User: The target is the bacterial ribonuclease VapC: MYLVDTDVISEARKGADGNAGVQSFFAQAARSQAQLYLSAITIGELRQGVERIRHRGDRMQAQRLERWLLRLTVAYADRILPLDEETAQVWGRLRVPNPENPLEKQIAATALIHELTVVTRNVDHLAPTGVRVVNPFT
The starting nanobody is: QVQLVESGGGLVQAGGSLRLSCAASGFTIRNFVVYWYRQAPGKEREWVAAIASGTNKQEYADSVKGRFTISRDNAKNTVYLQMNSLKPEDTAVYYCYVVFGVEYWGQGTQVTVSA

The predicted pose of the binder on its target:
């Protein structure tokens, strides 16, 4: 079972123009009926990206990305994992002694609580947390 | 390979009916939200209907409510769009669509409703 990080889901949106390893990961996951999850933090990061583009005045691209985000959110409705109290406790522990990369460590805390493997490019940022990591960007 | 293949489009008179099929391969349709979209000439692609995974809850665009029905046959790995009381404004290429990171679109099937 996998927790898909923001960079992987953003790359997946590029479709055939995106990274071949990311394409292969999702095709293989579909074939094997693997359970894929998203963190609520990832939804927040994706929303920030949409709003950044809207703020810059590219309304057409912002609308296209917003429609994509809605479809993704509906598709994952029961597989978007919250940062609840239990996860927040783990997140606090992961930030001592090293407070860096707090959003990545929220992802790691979510994956640890739910016994998920994180799918991300940022292997080095997560290595100290003890979470299992797969980098599909090969 | 993950693929979606639409079929069942054609020419029909206003007031008529068509049933579109979306056959999935490379994955089990039961586990995914499946969407129908359509694109009329000169317009952007618009959402028509969706069927949820698990619950099979159905949602429809206001323009098709009461006329279109989405359904799923897990044994055939296929989603259907039953279109009744068709109008000329329903003329479009109809696409099925899933997303689970990568977006998968079918090639589309043409529906033409004559006055």
């Amino acid at each position: 079972m996998y927790l898909v990080d923001t960079d992987v889901i953003s790359e997946a949106r590029k479709g055939a123009d995106g990274n071949a390893g990311v394409q292969s990961f999702f095709a293989q996951a579909a074939r094997s009926q693997a359970q894929l999850y998203l963190s609520a933090i990832t939804i927040g990061e994706l929303r920030q990206g949409v709003e950044r583009i809207r703020h810059r005045g590219d309304r057409m691209q912002a609308q296209r990305l917003e429609r994509w985000l809605l479809r993704l959110t509906v598709a994952y409705a029961d597989r978007i994992l919250p940062l609840d109290e239990e996860t927040a406790q783990v997140w606090g522990r992961l930030r001592v002694p090293n407070p860096e990369n707090p959003l990545e460590k929220q992802i790691a805390a979510t994956a640890l609580i739910h016994e998920l493997t994180v799918v991300t490019r940022n292997v080095d940022h997560l290595a100290p947390t003890g979470v299992r990591v797969v980098n599909p960007f090969t | 390979q993950v693929q979606l293949v639409e079929s069942g489009g054609g020419l029909v008179q206003a007031g008529g009916s068509l049933r579109l099929s979306c056959a999935a391969s490379g994955f089990t349709i039961r586990n995914f939200v499946v969407y129908w979209y359509r694109q009329a000439p000169g317009k952007e692609r618009e959402w028509v209907a969706a069927i949820a995974s698990g619950t099979n809850k159905q949602e429809y665009a206001d323009s098709v409510k009461g006329r279109f029905t989405i359904s799923r046959d897990n044994a055939k790995n296929t989603v259907y769009l039953q279109m009744n009381s068709l109008k000329p404004e329903d003329t479009a290429v109809y696409y099925c669509y899933v997303v689970f990171g990568v977006e998968y679109w079918g090639q589309g099937t043409q529906v033409t409703v004559s006055a």
Where does it sit?

Expert: It covers a mostly helical surface, where target A12, F26, A30, W68, L72 and Y76 offer nonpolar contact near charged R67, R71, D78 and R79. Numbering is sequential along each chain, not an antibody scheme. Structures and binding changes alike come from a model's prediction of the interface, not from measurement.

User: What does Y35->M do in CDR1? The tyrosine hydrogen-bonds to the backbone of target R71 and rests against V74.

Expert: It is predicted to improve binding greatly and becomes the running best. M35 lies against target V74 and A75, while binder W105 gains contact with target R71 and binder Y97 loses its hydrogen bond to it. A flexible nonpolar side chain probably fits this patch better.

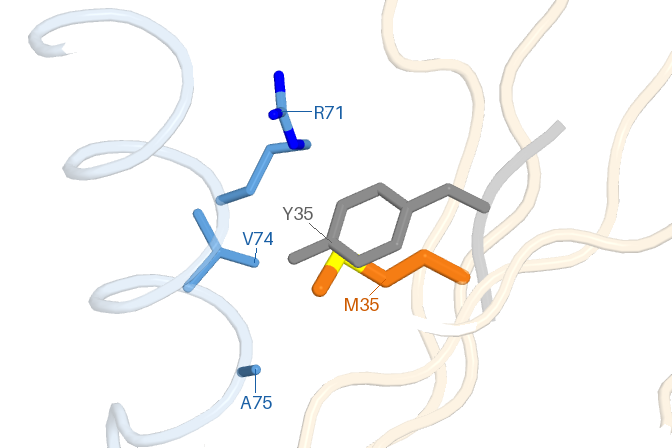
Y35->M beside target R71, V74 and A75, with the old side chain gray, the new one orange and target residues blue. Throughout, dashed lines are the polar contacts of just the one model drawn; the text goes by what most predictions agree on, which may be fewer bonds.

User: And G26->N/S53->D/V99->L? G26 grazes target A30 and R31, S53 in CDR2 grazes R79, and V99 in CDR3 contacts L72.

Expert: Predicted binding is about the same, so the running best stays. N26 brushes target R31, L99 reaches R71 as well as L72, and D53 forms a salt bridge with R79 but sits near negative D78. Elsewhere some contacts appear, while binder F100 loses its hydrogen bond to target Y76. Gains and losses may cancel.

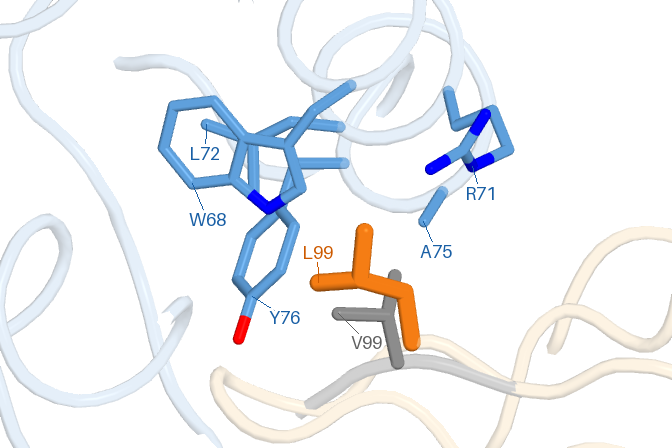
V99->L with target W68, R71, L72, A75 and Y76.

User: What about E103->D in CDR3? The glutamate leans on target W68 and forms a salt bridge with R71.

Expert: The modelled interaction gets much weaker, and the candidate is dropped. It cannot be placed reliably, so its contacts are unknown. Aspartate keeps the charge but is one carbon shorter, suggesting that reach matters.

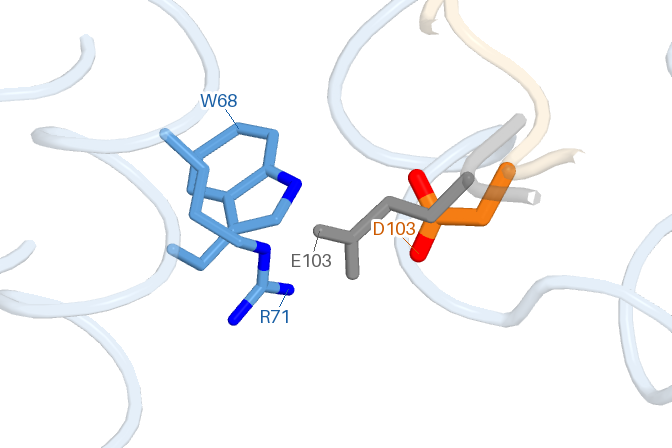
E103->D with target W68 and R71.

User: How about K57->R/F100->V? K57 in CDR2 has no stable contact; F100 in CDR3 touches target A30 and hydrogen-bonds through its backbone to Y76.

Expert: This pair is predicted to improve binding and is carried forward. R57 forms a salt bridge with target D78. V100 keeps the old contacts and adds target F26, and binder F32 meets target A30. Charge pairing, a snugger fit or both could be responsible.

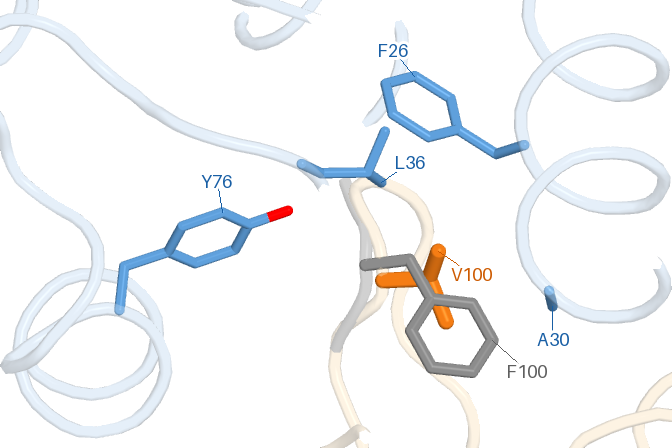
F100->V with target F26, A30, L36 and Y76.

User: What happens with V99->I/E103->V? V99 contacts target L72, and E103 engages W68 and R71.

Expert: Predicted binding falls sharply, leaving the running best in place. No dependable arrangement emerges. Valine cannot pair with target R71, a plausible cause, though the effect of I99 is not separated.

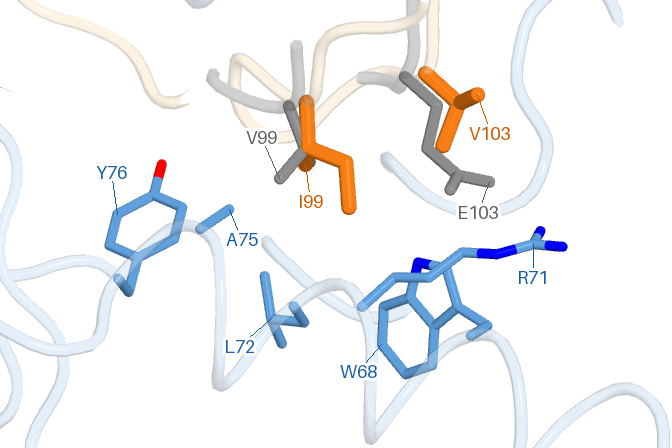
V99->I/E103->V with target W68, R71 and L72.

User: And Y97->K, where the CDR3 tyrosine lies against target R71?

Expert: That is predicted to impair binding severely and is discarded. The binder's position becomes uncertain. Lysine removes an aromatic surface and may put positive charge beside the target arginine.

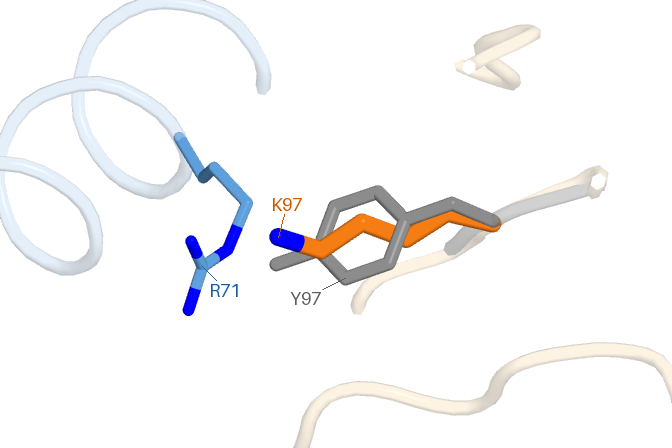
Y97->K near target R71, laid onto the earlier design's pose.

User: What about F32->T in CDR1? The ring touches target A30.

Expert: The modelled interaction is essentially unchanged, and the running best keeps F32. T32 has no lasting contact, and binder V100 loses target F26, so these contacts seem to contribute little.

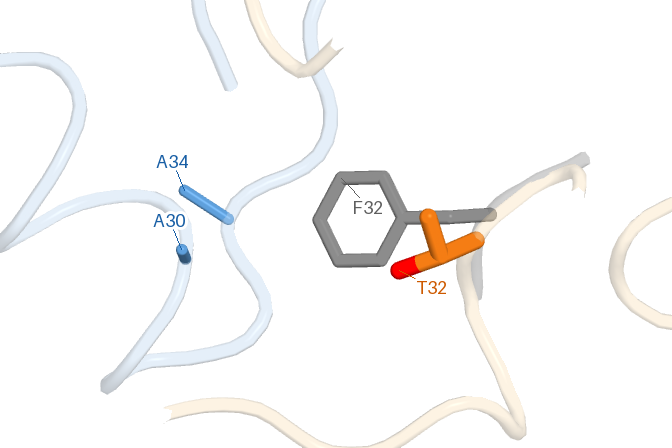
F32->T with target A30 and A34.

User: How does G26->V/V102->W fare? G26 in CDR1 skims target A30 and R31; V102 in CDR3 sits against A12 and F26.

Expert: Binding is predicted to be far weaker, so neither mutation stays. V26 settles against target A30 and R31, and W102 adds G15, V22 and Q23. However, binder V99 shifts from target L72 to A75 and Y76, and binder F32 and V100 lose target A30 and F26, respectively. The bulky tryptophan may displace the loop, though V26 could contribute.

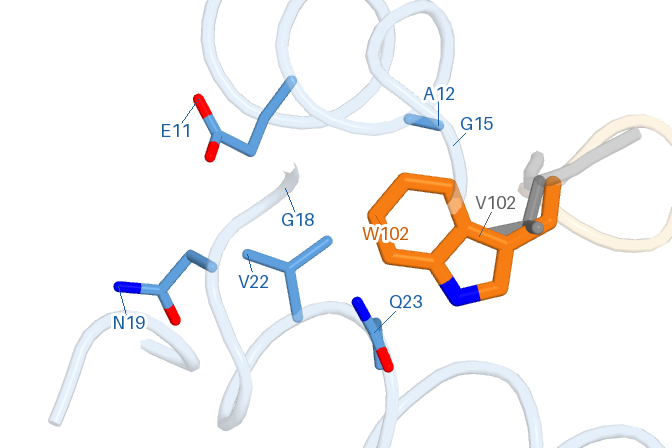
V102->W with target A12, G15, V22 and Q23.

User: And T28->I/R30->S/V102->I? In CDR1, T28 touches target Q33 and R30 has no regular partner; V102 contacts target A12 and F26.

Expert: The modelled interaction gets stronger, making this the running best. I28 lies against target R31 and S32, with a hydrogen bond between its backbone and that of A30. Binder N31 hydrogen-bonds to the backbone of target S32, S30 stays free, and I102 adds target Q23. Modestly larger nonpolar side chains may seat both loops better, but no single mutation can take the credit.

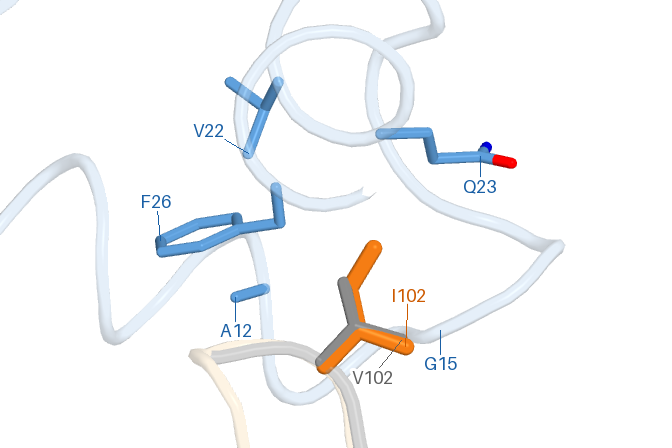
V102->I with target A12, Q23 and F26.

User: What does F27->L/V99->T do? F27 in CDR1 contacts target A30, and V99 contacts L72.

Expert: Predicted binding holds level, and the running best stands. L27 still meets target A30, while T99 only brushes R71 and A75. Neither the ring nor the L72 contact appears essential.

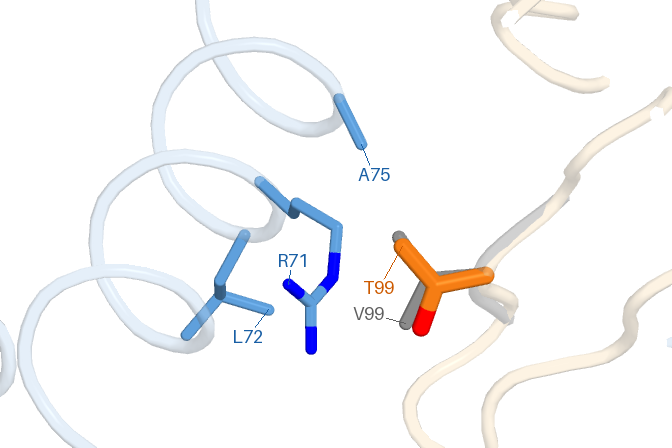
V99->T with target R71, L72 and A75.

User: What about Y97->E/G101->L in CDR3? Y97 rests on target R71, and G101 lightly touches I9, A12, F26 and Y76.

Expert: Together they are predicted to impair binding greatly and are not kept. Without a trustworthy structure, the cause is a guess: the lost ring may matter, or leucine may crowd the space around glycine.

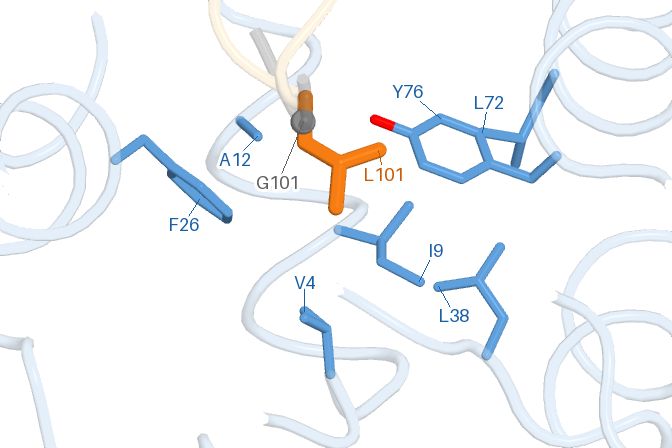
G101->L with target I9, A12, F26 and Y76.

User: And G26->P/I102->D? G26 grazes target A30 and R31, while I102 contacts A12, Q23 and F26.

Expert: The modelled interaction gets far weaker, so the candidate is set aside. P26 meets target R31, D102 merely skims A12 and G15, and binder V99 trades target L72 for A75. A charge on this largely nonpolar patch is probably costly, although proline may also strain CDR1.

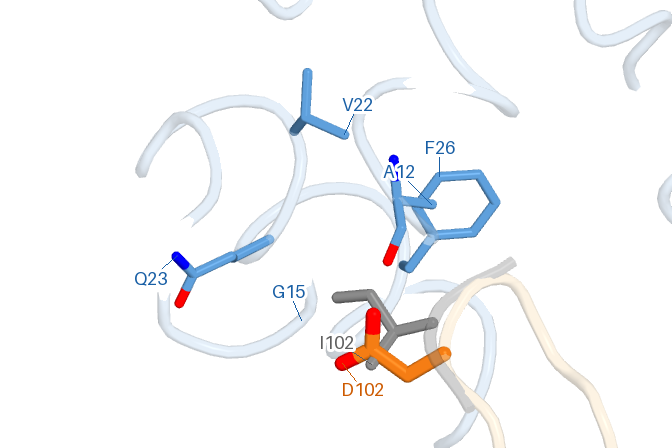
I102->D with target A12, G15, Q23 and F26.

User: How about I28->W? The isoleucine contacts target R31 and S32 and shares a backbone hydrogen bond with A30.

Expert: There is little change in predicted binding, and I28 stays. W28 instead hydrogen-bonds to the backbone of target R31, while binder V99 loses target L72. One hydrogen bond may substitute for the other.

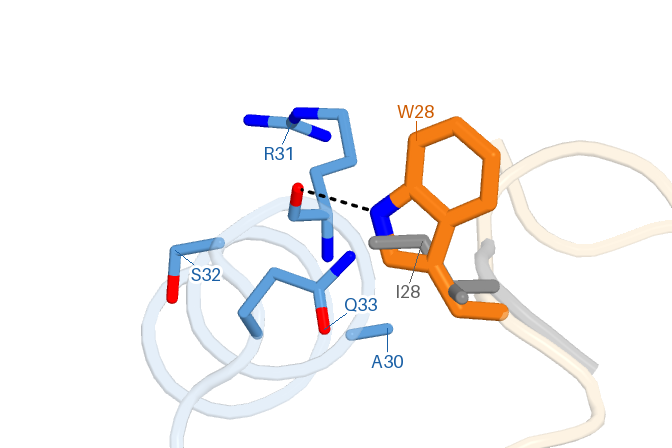
I28->W with target A30, R31, S32 and Q33.

User: What happens with S53->W/G101->M/E103->I? S53 brushes target R79, G101 skims I9, A12, F26 and Y76, and E103 engages W68 and R71.

Expert: A large loss of binding is predicted, and the running best remains. The model finds no convincing placement. Losing the glutamate fits the earlier results at that position, though either added bulky side chain could also interfere.

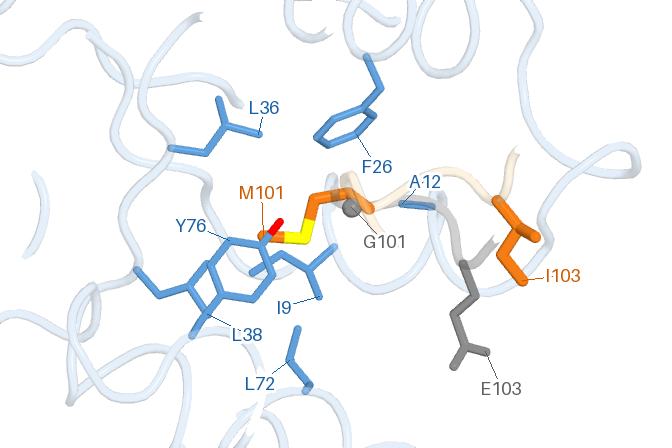
G101->M/E103->I with target I9, A12, F26 and Y76.

User: And Y97->K/Y104->E in CDR3? Y97 lies against target R71, and Y104 just reaches A27.

Expert: This candidate is predicted to impair binding heavily and is dropped. Its contacts cannot be assigned reliably. Y97->K alone has a similar effect, so this says little about Y104->E.

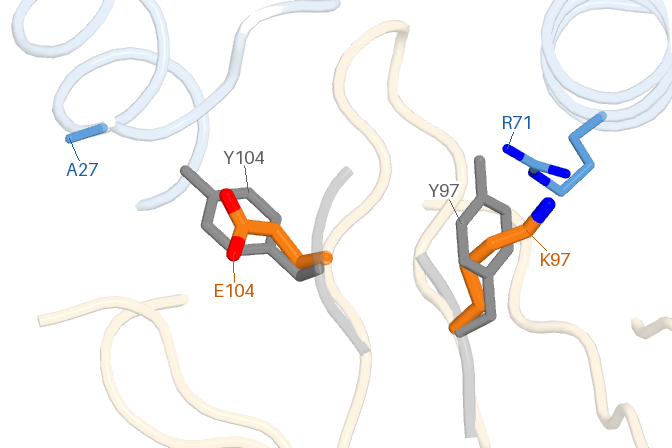
Y97->K/Y104->E near target A27 and R71, laid onto the earlier design's pose.

User: Which design is best overall?

Expert: The one carrying T28->I/R30->S/Y35->M/K57->R/F100->V/V102->I, which has a confidently modelled interface and is predicted to bind far better than the start: QVQLVESGGGLVQAGGSLRLSCAASGFIISNFVVMWYRQAPGKEREWVAAIASGTNRQEYADSVKGRFTISRDNAKNTVYLQMNSLKPEDTAVYYCYVVVGIEYWGQGTQVTVSA

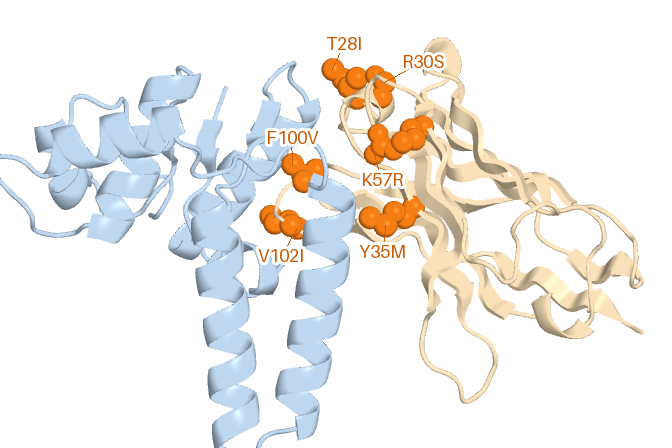
The final complex, with the target pale blue, the binder pale orange and mutated side chains as orange spheres.

User: What does this target want from a binder?

Expert: The predictions favor surrounding target R71 with binder E103 and aromatic Y37, Y97 and W105, and laying M35 against target V74 and A75. They also favor medium nonpolar side chains at binder 100 and 102 near target F26, I28 beside target R31, and R57 opposite target D78, although those gains come from combined mutations. Binder 27, 28, 32 and 99 tolerate some variation.

They disfavor shortening binder E103 or putting lysine at 97. Less certainly, because other mutations accompany them, they argue against a nonpolar residue at 103, glutamate at 97, bulk in place of G101, and tryptophan or aspartate at 102.